Client: What is the target?

Consultant: It is a Nitrospirota protein containing an RNA polymerase sigma-70 region 4 domain, and the binder is a nanobody. The site is mostly helical, mixing hydrophobic patches with charged side chains. The structures and effects discussed here are all computed predictions, not measurements.

Client: Here are the sequences, each numbered sequentially rather than by an antibody scheme.

Target: MAEKWYDDLPDDAFLTETDKAYEKAVSTIRDGLNKGLDFDSACAAIEAKNEEMRRHIIDDMLKVLIAEEHFTKNVTLAELAEKLKVSADRLESAKAEMLEDVKNSSIKAFYKSLKPGNA

Starting nanobody: QVQLVESGGGLVQAGGSLRLSCAASGRNFIIDFTGWFRQAPGKEREFVAVVSMYLDITDYAHSVKGRFTISRDNAKNTVYLQMNSLKPEDTAVYYCAVLVRLLGGRYRLYWGQGTQVTVSS

Predicted complex (target, then binder):
Amino acid sequence: MAEKWYDDLPDDAFLTETDKAYEKAVSTIRDGLNKGLDFDSACAAIEAKNEEMRRHIIDDMLKVLIAEEHFTKNVTLAELAEKLKVSADRLESAKAEMLEDVKNSSIKAFYKSLKPGNA
Amino acid sequence: QVQLVESGGGLVQAGGSLRLSCAASGRNFIIDFTGWFRQAPGKEREFVAVVSMYLDITDYAHSVKGRFTISRDNAKNTVYLQMNSLKPEDTAVYYCAVLVRLLGGRYRLYWGQGTQVTVSS
Repeated sequence: MAEKWYDDLPDDAFLTETDKAYEKAVSTIRDGLNKGLDFDSACAAIEAKNEEMRRHIIDDMLKVLIAEEHFTKNVTLAELAEKLKVSADRLESAKAEMLEDVKNSSIKAFYKSLKPGNA
Repeated sequence: QVQLVESGGGLVQAGGSLRLSCAASGRNFIIDFTGWFRQAPGKEREFVAVVSMYLDITDYAHSVKGRFTISRDNAKNTVYLQMNSLKPEDTAVYYCAVLVRLLGGRYRLYWGQGTQVTVSS
């Protein structure tokens, strides 16, 4: 753990070139889904720097869809799995990982950002 | 591509109430937490309250517990801060902040432009 991560949290909304490439790829997946492609087909159209980045984008896109459809719109994971043509086990795993990230990583990151200026 | 719209600030007499709102817009992002911070003249920005967007997790600064309530409306992608029993010491610019999970496991805080709350004695 380092104080340095406080300094790495920008006040500014500017994104790195890597962040912009990720956002573009996610938008490409979204456009394919809006056209009626299944999830894997929509993902086939993305451009990524390498396979590691491609895999991360695809994994995180499932988490975005779970947040938007399941948590915001109350679509069940079974319904979402049918819509995307992915296995229910894949969505359950993505949801579990998303929530664990919130519990362990995001909570820790958030409390570290509170250290300066706590009253 | 997260954009925040804050509202609800203003001038109020001590003992009064205000309700702040923070609406997040944009697509293709996961907001893990939405919170409120405040900054009074000559002081550092300080934490006020936070709520998780997906879990039953809230937290408050000690100075506002029992007087302020944070809540969310997921369908509107909006978080509220109900501020009751306001004191002159609560006078500050109030900022909405969202902790966004970026691809690759990184995090970024996005800040609103702030809304002034002034509590007269």

Does mutating the nanobody's Arg106 to Lys, in CDR3, weaken binding?

Consultant: No, predicted binding stays about level. Arginine forms a salt bridge with target Asp19, whereas lysine only grazes target Thr16. That bridge seems dispensable here, and the starting sequence remains the working design.

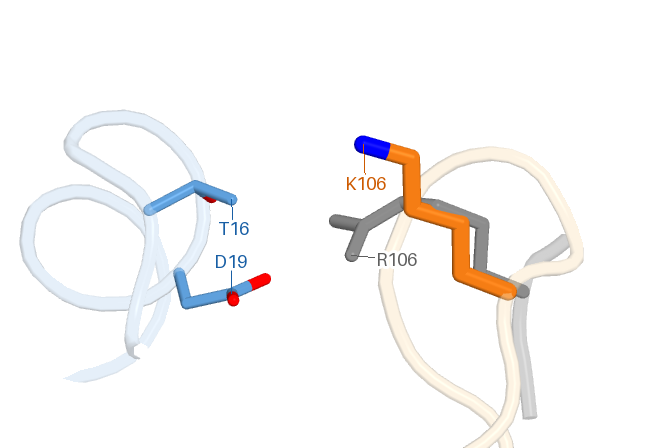
Arg106 to Lys near target Thr16 and Asp19, with the old side chain gray, the new one orange and target residues blue. Dashes in these pictures mark polar contacts in a single prediction; the text counts only contacts that most of the models share.

Client: Tell me whether Ile30 to Val in CDR1, with Leu99 to Glu and Tyr110 to Asn in CDR3, affects binding.

Consultant: It seems to: predicted binding weakens. The shorter valine keeps target Val64 but loses Lys63. Glu99 gains contacts with target Ser105 and Phe110, though a charge may sit poorly against that ring. Position 110 of the binder makes no lasting contact either way.

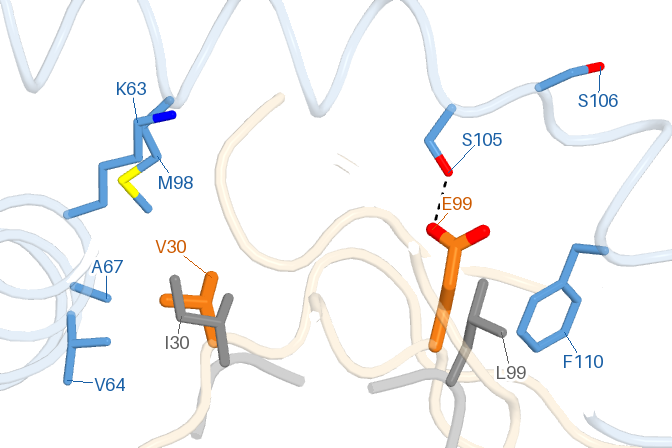
Ile30 to Val and Leu99 to Glu, with target Lys63, Val64, Ser105 and Phe110.

Client: True or false: Leu103 to Pro, in CDR3, changes binding very little.

Consultant: False; modelled binding improves. Leucine lies against target Tyr22 and Asp60, while proline, in a shifted pose, meets Val26 and Val64. Its rigid, nonpolar ring may suit those valines. This becomes the working design.

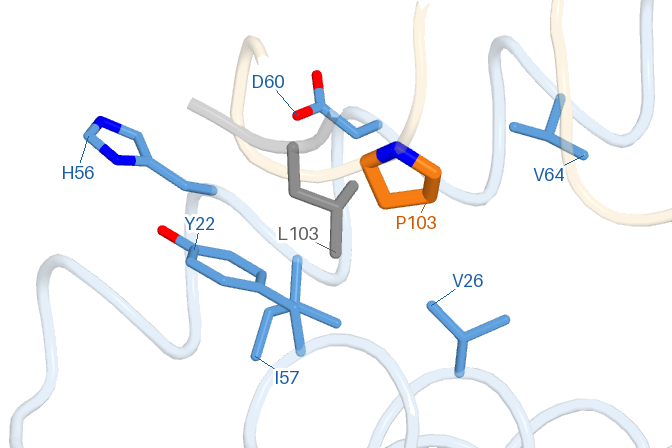
Leu103 to Pro, with target Tyr22, Val26, Asp60 and Val64.

Client: Does Phe33 to His in CDR1, with Pro103 to Ala and Gly105 to Arg in CDR3, sacrifice binding strength?

Consultant: No, predicted strength improves, and all three carry forward. Phe33 rests on target Ser105, Ile107 and Phe110; histidine instead hydrogen-bonds to Ser105 and the backbone of Val102 and Ser105. Arg105 adds a salt bridge to target Asp60 and packing on His56, while Ala103 keeps only light contact. The pose moves too, so no single mutation can claim the gain.

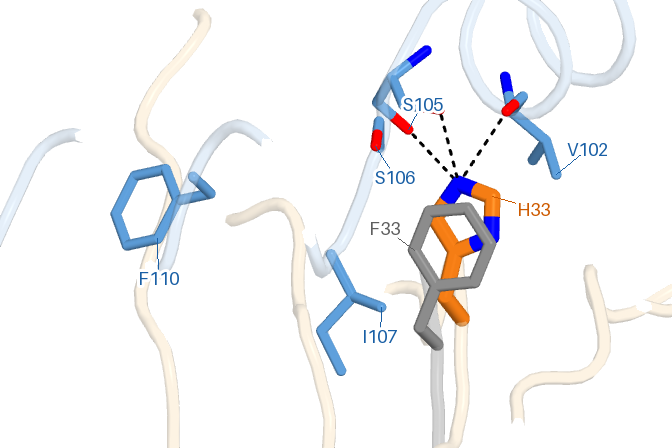
Phe33 to His, with target Val102, Ser105, Ile107 and Phe110.

Client: After His33 to Asn, does binding go down?

Consultant: Yes, it drops sharply in the prediction. Asparagine hydrogen-bonds to target Ser105 and Ser106, but loses histidine's backbone bonds and packing. Polarity alone seems insufficient; the ring's reach and shape probably matter.

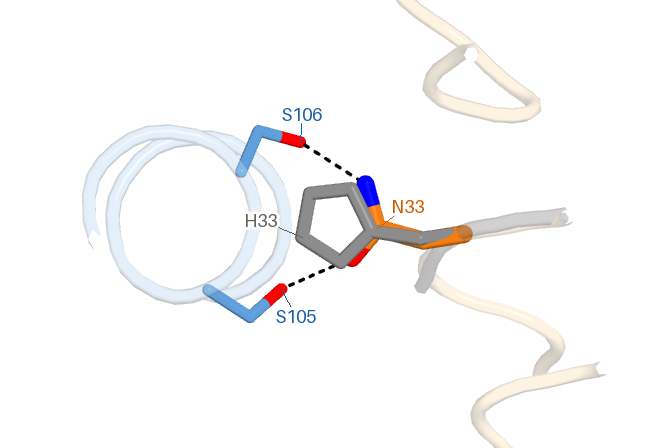
His33 to Asn near target Ser105 and Ser106, with the old binder laid onto the new pose.

Client: Is binding affected by Asp32 to Ala, Asp59 to Tyr and Tyr107 to Ser, one in each CDR?

Consultant: Yes, it is predicted to weaken greatly. Ala32 still touches target Val102 but cannot make aspartate's hydrogen bond to Ser105. Tyr59 forfeits the salt bridge with target Lys108, and Ser107 loses tyrosine's packing on target Ser105 and Phe110. Any of these losses could contribute.

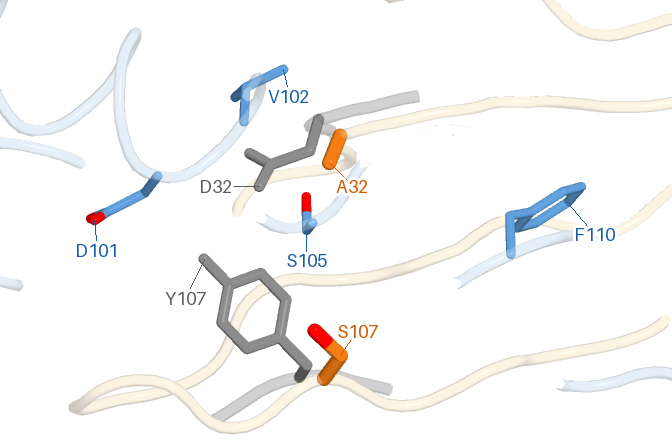
Tyr107 to Ser and Asp32 to Ala, with target Asp101, Val102, Ser105 and Phe110.

Client: True or false: Asn28 to Thr and His33 to Tyr in CDR1, plus Tyr54 to Leu in CDR2, make little difference.

Consultant: False; computed binding deteriorates badly. Thr28 loses asparagine's hydrogen bonds to target Arg30 and Glu68. Tyr33 packs broadly and still bonds to target Val102, but not Ser105. Leu54 keeps target Phe71 and Val102 while losing Met98 and Leu99, so it appears to cover that hydrophobic patch less fully.

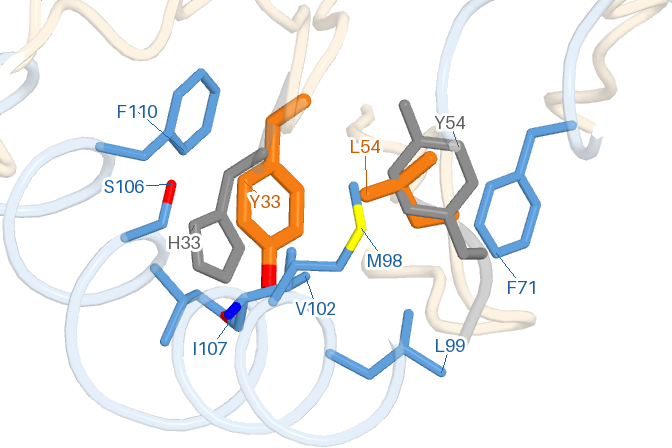
His33 to Tyr and Tyr54 to Leu, with target Phe71, Met98, Leu99 and Val102.

Client: Does Leu99 to Tyr cost binding strength?

Consultant: Yes, expected strength falls. Tyrosine keeps leucine's contacts with target Ile107 and Phe110 and adds Ser105, but the binder's Tyr107 comes away from both Ser105 and Phe110. The larger ring may crowd out its neighbour.

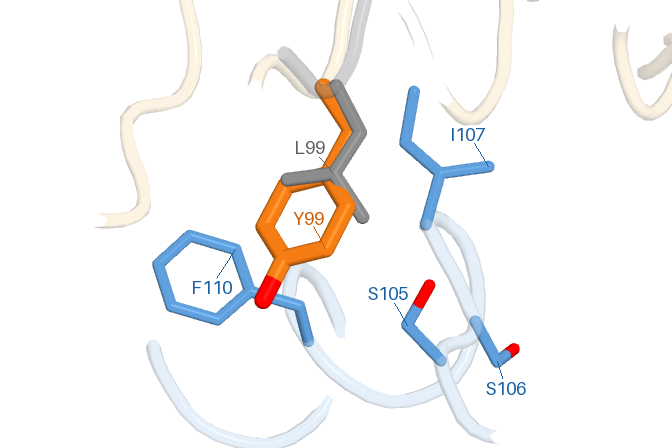
Leu99 to Tyr, with target Ser105, Ser106, Ile107 and Phe110.

Client: Does binding decline after Asp32 to Arg?

Consultant: Yes, the prediction is weaker. Aspartate touches target Val102 and hydrogen-bonds to Ser105, whereas arginine finds no stable partner. The adjacent His33 also loses its bond to the target's Val102 backbone. A long, positive side chain seems a poor fit.

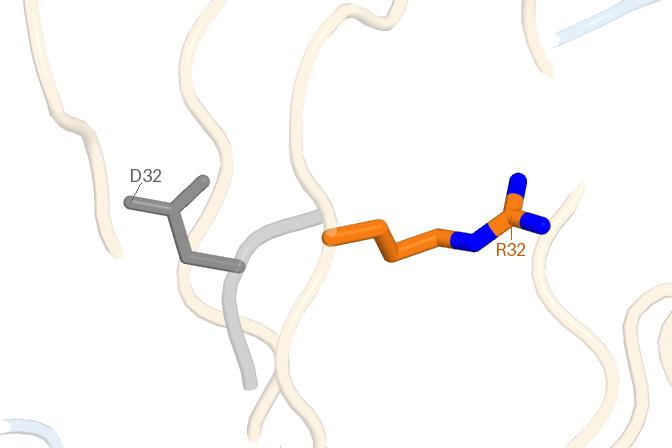
Asp32 to Arg, with the old binder laid onto the new pose and no target residue close enough to draw.

Client: Tell me whether Arg27 to Lys and Asp32 to Leu in CDR1, with Met53 to Gln in CDR2, affect binding.

Consultant: They seem to: predicted binding improves, making this the working design. Lys27 eases away from target Arg30, perhaps relieving repulsion. Leu32 gives up the bond to target Ser105 but packs against Asp101 as well as Val102, removing a negative charge near an acidic residue. Position 53 only skims target Val102 either way, and the binder's Tyr107 gains a hydrogen bond to target Asp101. The credit belongs to the combination.

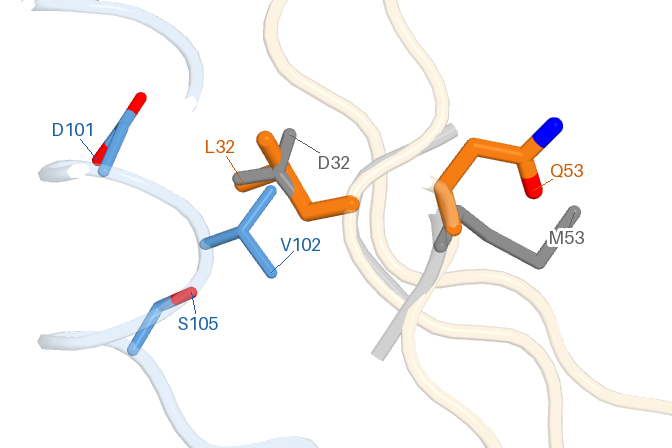
Asp32 to Leu and Met53 to Gln, with target Asp101, Val102 and Ser105.

Client: True or false: Tyr54 to Ile, with Val98 to Ser and Arg105 to Gln in CDR3, hardly changes binding.

Consultant: False; modelled binding worsens. Ile54 reaches the same hydrophobic patch as tyrosine, and position 98 stays marginal. Gln105 loses arginine's hold on target His56 and Asp60, a plausible cause, though it is not isolated.

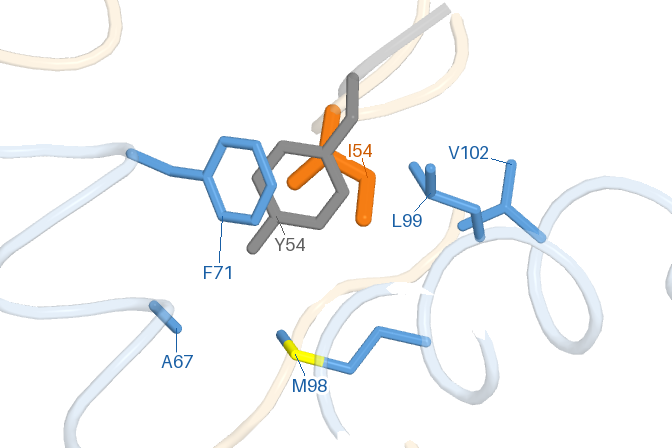
Tyr54 to Ile, with target Ala67, Phe71, Met98, Leu99 and Val102.

Client: Is strength sacrificed by Leu32 to Trp, Leu99 to Ser and Arg105 to Leu?

Consultant: Yes, heavily, according to the prediction. In a shifted pose, bulky Trp32 trades target Asp101 for Trp5 and Ser105. The small Ser99 keeps target Phe110 but loses Ile107, and Leu105 abandons target His56 and Asp60. Both ends of CDR3's grip appear to loosen.

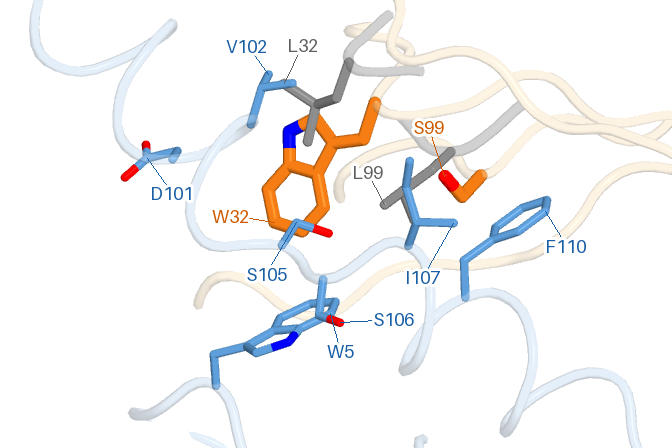
Leu32 to Trp and Leu99 to Ser, with target Trp5, Val102, Ile107 and Phe110.

Client: After Leu99 to Phe, Tyr107 to Asp and Leu109 to Val, all in CDR3, is binding lower?

Consultant: Yes, it is computed to be lower. Phe99 adds target Ser105 and Ser106, but Asp107 loses tyrosine's bond to target Asp101, a residue it would tend to repel. Val109 retains only target Phe110, where leucine also covers Ile107, Tyr111 and Leu114.

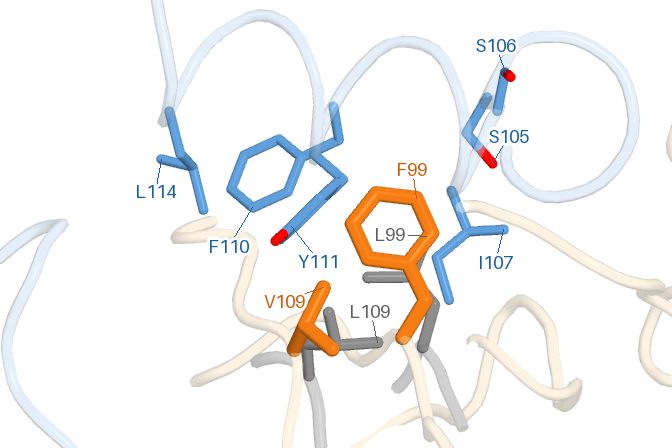
Leu99 to Phe and Leu109 to Val, with target Ile107, Phe110, Tyr111 and Leu114.

Client: Do Phe29 to Gln in CDR1, with Val98 to Ile and Gly104 to Val in CDR3, affect binding?

Consultant: They appear to: predicted binding weakens. Positions 29 and 98 remain peripheral. Val104 meets target Met53 and His56, but the backbone bonds from binder positions 104 and 105 to target Asp60 disappear. A branched side chain may distort this turn.

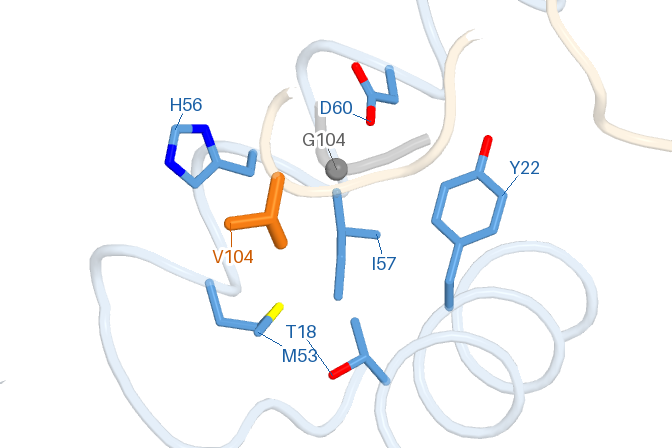
Gly104 to Val, with target Met53, His56 and Asp60.

Client: True or false: Gly35 to Asn in CDR1, with Leu102 to His and Gly104 to Ala in CDR3, leaves binding much the same.

Consultant: False; expected binding deteriorates. Ala104 keeps the bond to target Asp60 and adds packing on Tyr22, His56 and Ile57, while positions 35 and 102 make only glancing contact. These local changes don't explain the decline, but the pose shifts and His33 loses hydrogen bonds to target Val102 and Ser105.

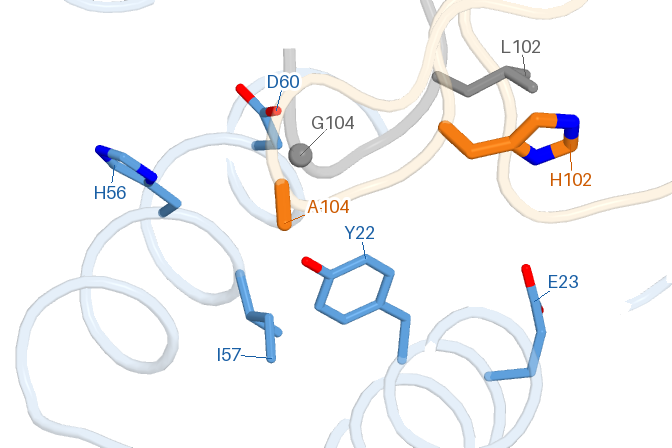
Gly104 to Ala and Leu102 to His, with target Tyr22, Glu23, His56 and Asp60.

Client: Do Leu32 to Asn, Leu99 to Pro and Leu102 to Ile sacrifice strength?

Consultant: Yes, the predicted loss is large. Asn32 swaps packing on target Asp101 for a bond to Ser105, and Ile102 loses a faint contact with target Asp60. Pro99 leaves target Ile107 and Phe110 for Trp5, possibly by bending the loop's base. The pose moves, and His33 again loses hydrogen bonds.

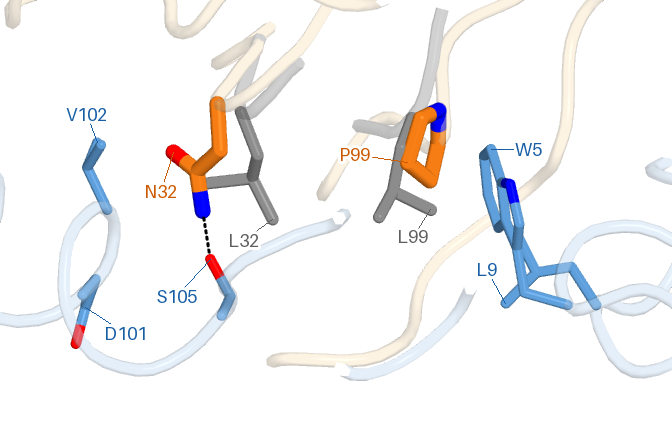
Leu99 to Pro and Leu32 to Asn near target Trp5, Val102 and Ser105, with the old binder laid onto the new pose.

Client: Does binding go down after Gly35 to Lys, Tyr54 to Phe and Arg108 to Pro?

Consultant: Yes, modelled binding falls steeply. Phe54 keeps tyrosine's hydrophobic partners and adds target Ala67. Pro108, in CDR3, exchanges the salt bridge with target Asp19 for contact with Ala13. Lys35 scarcely meets the target, but its added bulk may help shift the pose, which pulls His33 off target Val102.

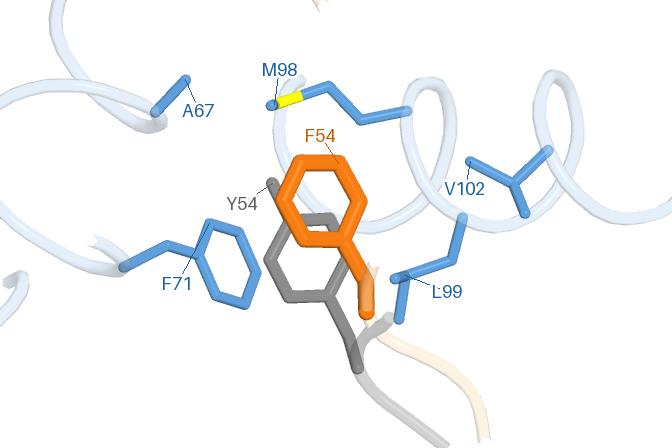
Tyr54 to Phe, with target Ala67, Phe71, Met98, Leu99 and Val102.

Client: Which design comes out best overall?

Consultant: The working design carrying Lys27, Leu32, His33, Gln53, Ala103 and Arg105. It is predicted to bind far better than the start, with a confidently modelled interface.

Final nanobody: QVQLVESGGGLVQAGGSLRLSCAASGKNFIILHTGWFRQAPGKEREFVAVVSQYLDITDYAHSVKGRFTISRDNAKNTVYLQMNSLKPEDTAVYYCAVLVRLAGRRYRLYWGQGTQVTVSS

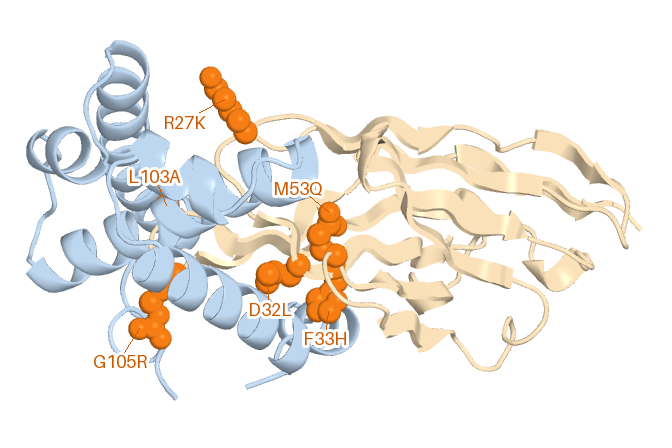
The final complex, with the target pale blue, the binder pale orange and side chains that differ from the start as orange spheres.

Client: What does this target want from a binder?

Consultant: The predictions favor histidine at binder position 33, bonding to target Val102 and Ser105, with leucine beside it at 32. They favor hydrophobic cover from Leu99 and Leu109 over target Ile107 and Phe110, and from Tyr54 over target Phe71, Met98, Leu99 and Val102.

Around those patches, the binder's Gly104 and Arg105 bond to target Asp60, Tyr107 to target Asp101, and Asn28 to target Arg30. Its Arg108 and Asp59 pair with target Asp19 and Lys108.

The clearest things to avoid in the binder are asparagine at 33, arginine at 32 and tyrosine at 99, each unfavorable alone. Crowding positions 35 or 104, shrinking 107 or 109, and replacing Arg105 or Arg108 also look risky, though that evidence comes only from combined mutations.